# Side-chain substitutions in a minibinder for thioredoxin

The target was thioredoxin from Actinomycetota.

Target sequence: MDVKTEDFQRAVIERSHELPVVVDFWAAWCAPCRMLGPALEGEAAKREGLLELVKLDVDAEPEIAARYGIQSIPTVVAFRDGEPLTGFIGARPPRAVGEFFDEHVVEQARGVGPAAAVDSDATVMEVSL

Starting minibinder: NDERFMREFFAIAREWVREYGKEILETIEKGFANAAAYFLEQGNKEAAKRLARRYEEFLRELQ

Co-folded model of the target and the binder:
Amino acid sequence: MDVKTEDFQRAVIERSHELPVVVDFWAAWCAPCRMLGPALEGEAAKREGLLELVKLDVDAEPEIAARYGIQSIPTVVAFRDGEPLTGFIGARPPRAVGEFFDEHVVEQARGVGPAAAVDSDATVMEVSL
Amino acid sequence: NDERFMREFFAIAREWVREYGKEILETIEKGFANAAAYFLEQGNKEAAKRLARRYEEFLRELQ
Repeated sequence: MDVKTEDFQRAVIERSHELPVVVDFWAAWCAPCRMLGPALEGEAAKREGLLELVKLDVDAEPEIAARYGIQSIPTVVAFRDGEPLTGFIGARPPRAVGEFFDEHVVEQARGVGPAAAVDSDATVMEVSL
Repeated sequence: NDERFMREFFAIAREWVREYGKEILETIEKGFANAAAYFLEQGNKEAAKRLARRYEEFLRELQ
């Protein structure tokens, strides 16, 4: 589901009080984002009811991206109880995405901010907001 | 630019195949379809053709 600025409060912040909401910060021109998207979708589908996956286009919704300090994409941030819980930066294959979902999102383990747990092997693109 | 996009796309694809074997190809194909749609929506048929040509080359390299 693509989330716009007008829907972010309801679809992410408020919804995250019911279950974790994972936000994929991406852009159309971002090659790694195009690879990560299907991986996120496939792994989230396996965990239906345990988390929700939404997508936020940083070019279309720059205010939200700026609010959370998104400086490179793809960036994935899981929200819980209205706050960033954990996240990662860069494209990851499905197995690594699944491990992230299980270990850091579904278990509500230790929260890590959006800039933590950077996979240095992942390709990122700078965001100009 | 288109060339940077394609270089980065296939660098990731090759890395994923190296780490996870050919079973990852279904996910890579979805990524390719996503990228192709982007170029076509931009009206950039030349970039879409280059992407498709490089995807065929990538698949041949796995043979």

All structures and outcomes here came from a structural model and are likely but unverified predictions.

## 1. Binder position 5

The first candidate changed F to S at position 5, in the binder's first helix, where the ring rested against target residues W29, C30, A31 and R34. It scored below the starting design, which remained the working design. The model could not place it reliably on the target. Serine is small and polar, and probably left that patch uncovered.

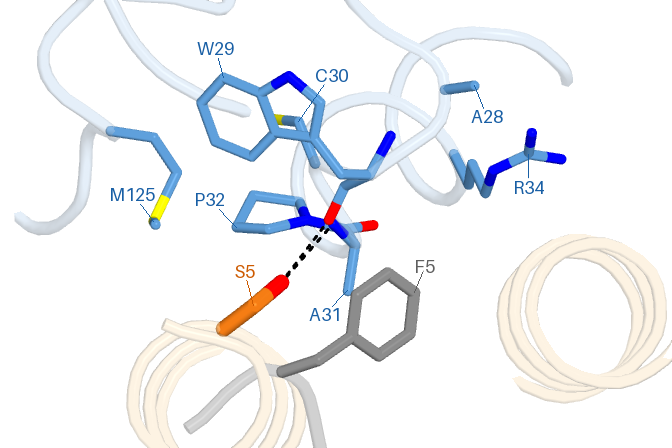
F to S at position 5 beside target A28, W29, C30, A31, P32, R34 and M125, with the old side chain gray, the new one orange and the target's residues blue. Throughout, dashed lines are the polar contacts of just the one model drawn; a bond that most other predictions lack is treated as absent in the text.

## 2. Binder position 5

Next came F to W at position 5, replacing the same ring against the target's W29, C30, A31 and R34. This was predicted to destabilize the complex and was dropped. No dependable binding arrangement emerged. Tryptophan is also aromatic, so the site may be selective about ring size and shape.

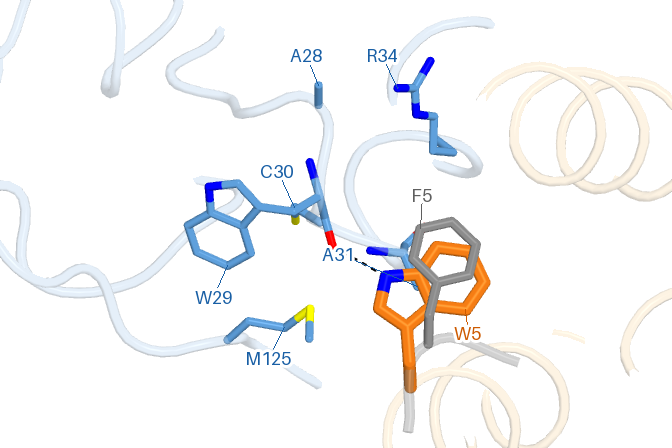
F to W at position 5, with target A28, W29, C30, A31, R34 and M125.

## 3. Binder position 38

In the binder's second helix, Y38 lay against the target loop at A28 and W29. With Y to I at position 38, the candidate scored about level with the working design, and tyrosine stayed. The isoleucine touched target R34 instead, as did the binder's A35. Either the new contacts offset the lost ones, or this position contributed little.

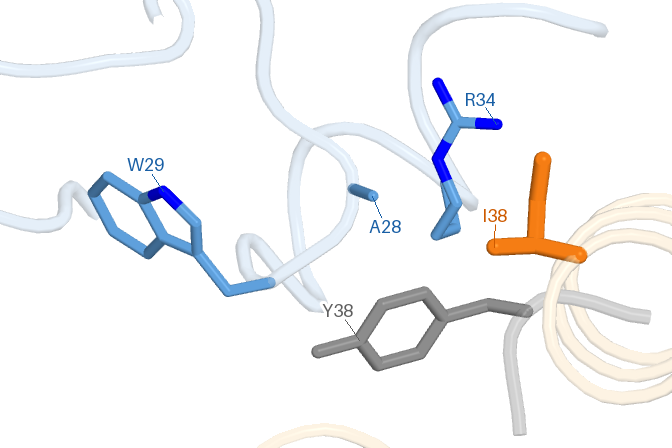
Y to I at position 38, with target A28, W29 and R34.

## 4. Binder position 16

This candidate carried W to I at position 16, in the first helix. The tryptophan had bridged target M35 and the loop formed by A91, R92 and P93. The substitution was expected to reduce affinity sharply and was not kept. The binder's placement became uncertain, plausibly because a compact, branched side chain cannot span both surfaces as a broad indole ring can.

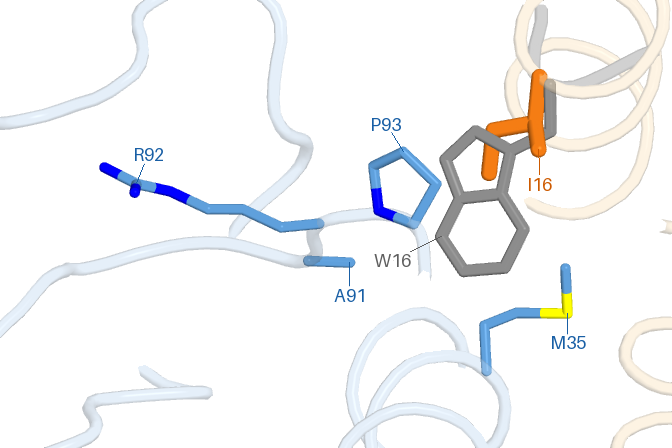
W to I at position 16, overlaid on the earlier design's pose, with target M35, A91, R92 and P93.

## 5. Binder position 32

The substitution here was F to A at position 32, a second-helix residue with no consistent contact with the target. It was predicted to stabilize the complex, and the candidate became the working design.

The alanine made no steady contact either. Elsewhere, binder Y20 lost its packing against target R95, and binder N34 its packing against target R34. These changes did not explain the gain, though alanine favors helices and removing a bulky ring may have let the binder settle differently.

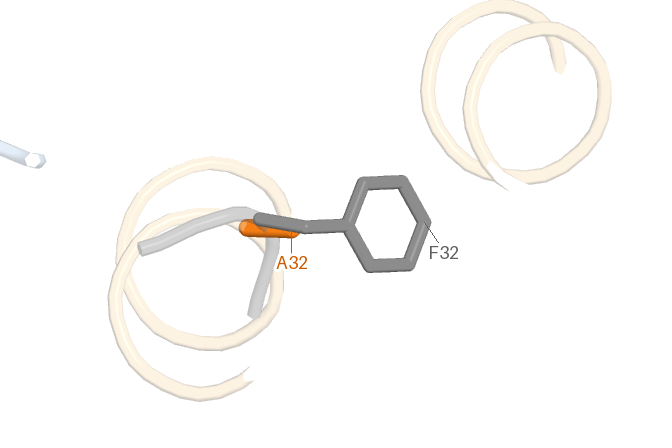
F to A at position 32, with no target residue near enough to be drawn.

## 6. Binder position 5

In the new working design, F5 touched target W29, A31 and R34. Changing F to Q at position 5 gave a candidate that scored far below it and was discarded. The model found no convincing way to dock it. Glutamine has reach, but its flexible chain and polar amide were probably poor replacements for a flat, nonpolar face.

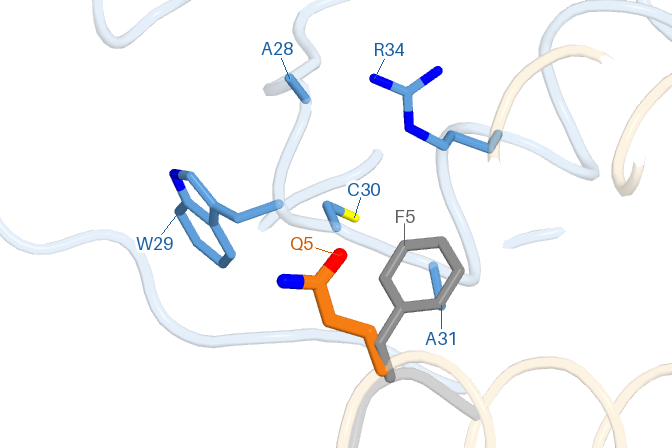
F to Q at position 5, with target A28, W29, C30, A31 and R34.

## 7. Binder position 31

G31, in the binder's second helix, only grazed target R34 and P38. The substitution G to L at position 31 was expected to enhance affinity greatly, and it joined A32 in the working design.

The leucine packed against target M35 and P38. Meanwhile, binder T27 lost contact with target A39, binder I28 with target M35, and binder K30 with target P38. Leucine likely filled a hydrophobic space that glycine had left open, taking over from its neighbors. It may also have steadied the helix, which glycine tends to loosen.

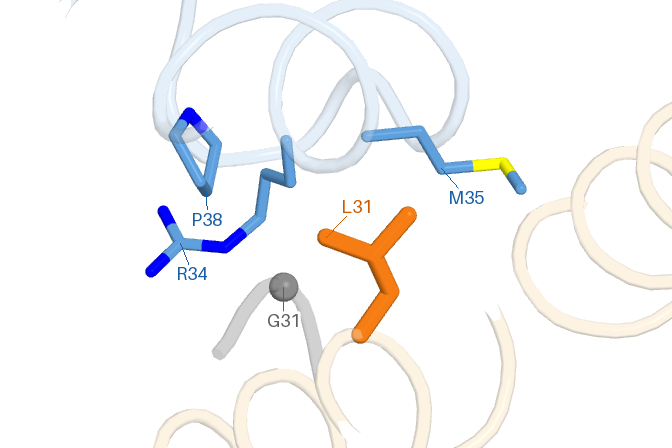
G to L at position 31, with target R34, M35 and P38.

## 8. Binder position 5

This candidate changed F to D at position 5, replacing the ring that lay on target W29, A31 and R34. A large destabilization of the complex was predicted, so phenylalanine stayed. The binder had no well-defined placement. Aspartate could in principle pair with the target's R34, but any such attraction apparently failed to make up for the lost ring.

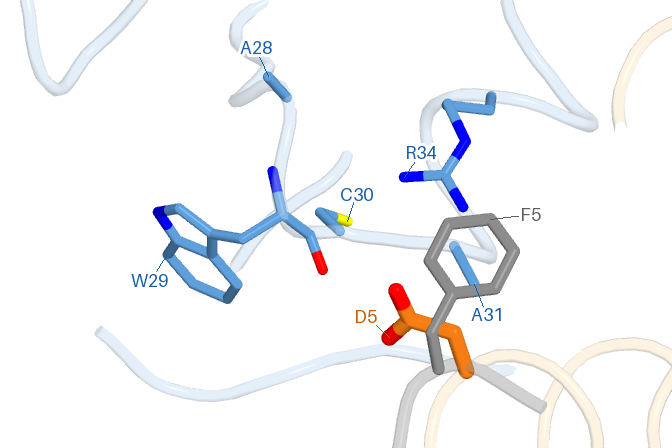
F to D at position 5, with target A28, W29, C30, A31 and R34.

## 9. Binder position 9

One turn along the first helix, F9 pressed against target M35. With F to I at position 9, the candidate scored far below the working design and was set aside. Its bound arrangement was unreliable. Methionine packs well against aromatic rings, and the shorter isoleucine may have missed M35 or given less support to the binder's own core.

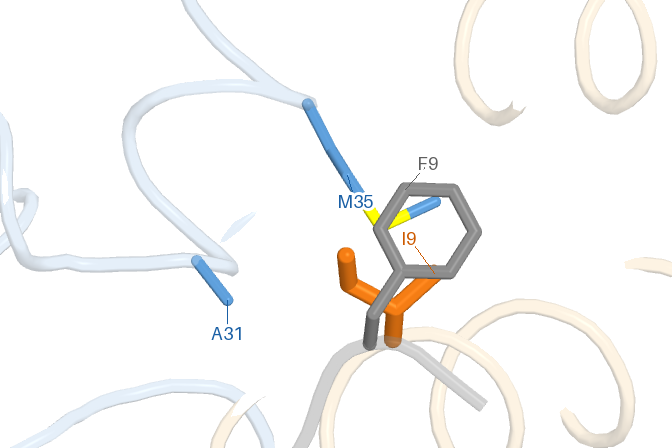
F to I at position 9, with target A31 and M35.

## 10. Binder position 5

The next substitution, F to I at position 5, again replaced the ring touching target W29, A31 and R34. Affinity was expected to fall steeply, and the working design was unchanged. The model did not settle on a trustworthy complex. Since isoleucine is nonpolar, hydrophobicity alone seemed insufficient here.

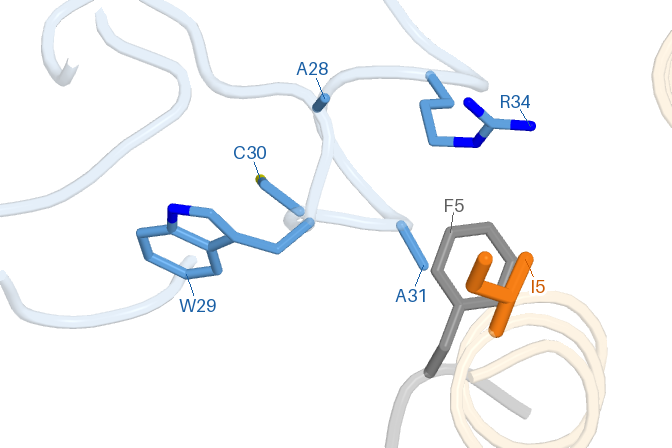
F to I at position 5, with target A28, W29, C30, A31 and R34.

## 11. Binder position 20

Y20, at the end of the binder's first helix, rested on target P93. Changing Y to R at position 20 was predicted to destabilize the complex severely, and the candidate was dropped. It could not be positioned with confidence. Arginine may have been unfavorable because it put a positive charge by the nonpolar proline, with the target's R92 and R95 close by.

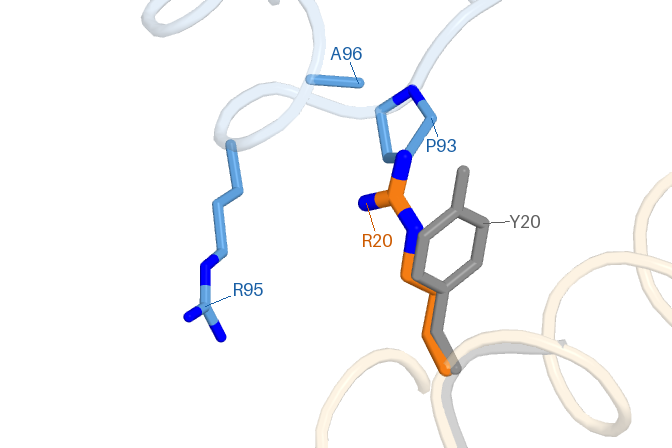
Y to R at position 20, overlaid on the earlier design's pose, with target P93, R95 and A96.

## 12. Binder position 12

This candidate had I to Q at position 12, where the first-helix isoleucine sat among target P32, M35 and M125. It scored below the working design and was not carried forward.

The glutamine still touched target M35 and reached A91, but left P32 and M125. Binder W16 gained a hydrogen bond to the backbone of target A91, while binder F5 lost target W29 and binder Y38 lost target A28. A polar amide in this greasy spot probably shifted the binder, costing more in packing than the hydrogen bond returned.

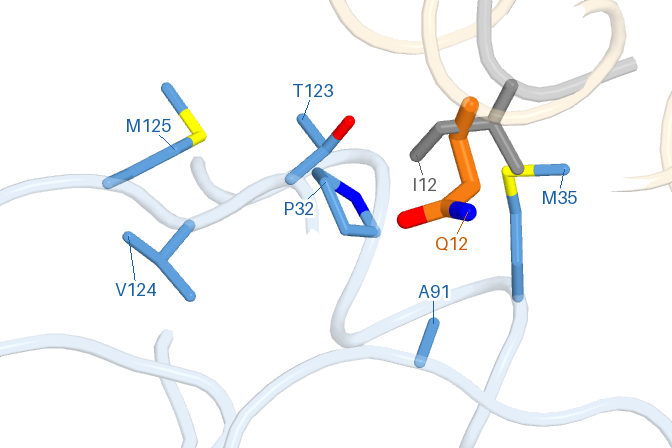
I to Q at position 12, with target P32, M35, A91, T123, V124 and M125.

## 13. Binder position 5

With F to L at position 5, an aliphatic side chain replaced the ring on target W29, A31 and R34. The substitution was expected to reduce affinity greatly and was discarded. No reliable docking was found. Leucine is often a mild replacement for phenylalanine, so this result, with the earlier ones, suggested that the site needed a flat ring of just that size.

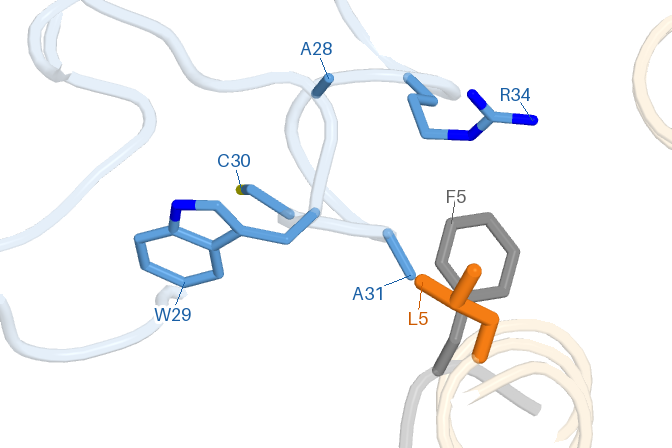
F to L at position 5, with target A28, W29, C30, A31 and R34.

## 14. Binder position 20

Here the substitution was Y to I at position 20, whose ring contacted target P93. Predicted stability was essentially unchanged, and the working design kept its tyrosine. Isoleucine packed on the same proline. Taken with the arginine result, this suggested that an uncharged side chain with a nonpolar surface was enough, aromatic or not.

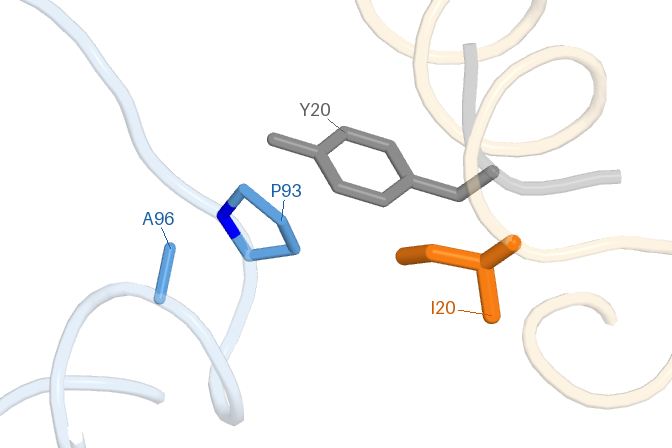
Y to I at position 20, with target P93 and A96.

## 15. Binder position 13

A13, in the binder's first helix, made only glancing contact with target M35. The candidate with A to F at position 13 scored far below the working design and went no further. The model gave it no dependable position on the target. With binder F9, I12 and W16 already gathered around M35, another ring probably had no room.

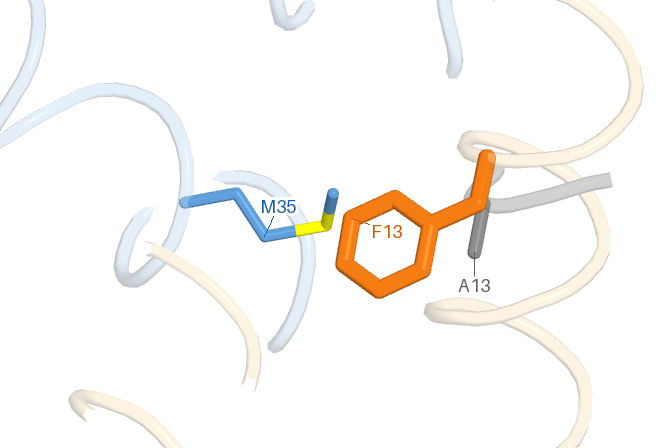
A to F at position 13, with target M35.

## 16. Binder position 27

In the binder's second helix, T27 just brushed target P94. Changing T to Y at position 27 was predicted to stabilize the complex, and it entered the working design alongside L31 and A32.

The tyrosine packed against target P38, A39 and P94 and hydrogen-bonded to the backbone of target M35 and A39. Its length likely let the ring cover nonpolar surface beyond threonine's reach while placing the hydroxyl against the target's main chain.

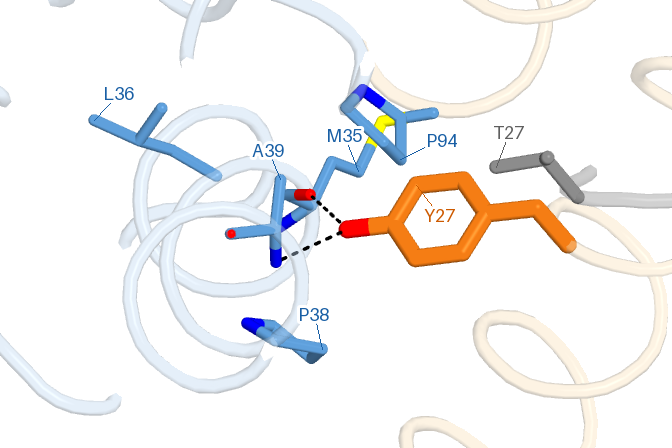
T to Y at position 27, with target M35, L36, P38, A39 and P94.

## 17. Binder position 31

This candidate changed L to F at position 31, where leucine sat against target M35 and P38. A large loss of affinity was expected, and leucine was retained. The modelled complex was too uncertain to show new contacts. The space that suited leucine better than glycine was probably too tight for a rigid ring, particularly with binder Y27 a turn away.

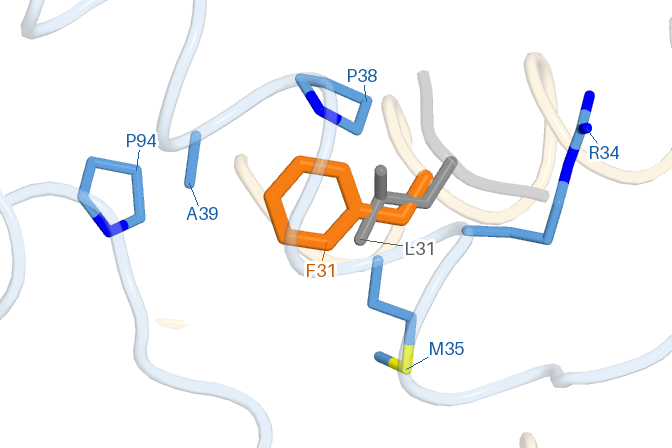
L to F at position 31, with target R34, M35, P38, A39 and P94.

## The final design and what the target wants

The best design was candidate 16, which combined F to A at position 32, G to L at position 31 and T to Y at position 27. It scored far above the starting design, and its interface was predicted with confidence.

Final minibinder: NDERFMREFFAIAREWVREYGKEILEYIEKLAANAAAYFLEQGNKEAAKRLARRYEEFLRELQ

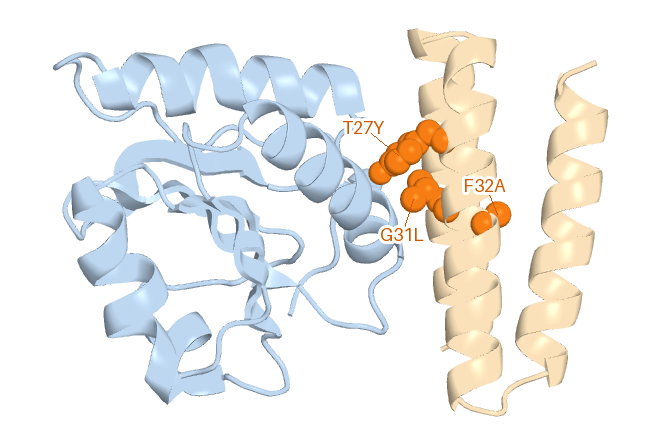
The final complex, with the target pale blue, the binder pale orange and the side chains that differ from the start shown as orange spheres.

The predictions favored a closely fitted, mostly hydrophobic surface around the target's M35. On the binder's first helix, that meant phenylalanine at position 9, isoleucine at 12 (also touching target P32, V124 and M125) and tryptophan at 16 (reaching the target's A91 to P93 loop). Position 5, against target W29, A31 and R34, favored phenylalanine over every replacement tried. Position 20 accepted either tyrosine or isoleucine against target P93.

On the second helix, the model preferred leucine at position 31, against target M35 and P38, and tyrosine at 27, where ring packing came with backbone hydrogen bonds. Away from the interface, alanine was preferred to phenylalanine at 32. Position 38 tolerated both tyrosine and isoleucine.

The predictions argued against polar or charged side chains at binder positions 5 and 12, arginine at 20, and trading the rings at 5, 9 or 16 for aliphatic chains. They also disfavored extra bulk where space appeared limited, as with tryptophan at 5 and phenylalanine at 13 or 31.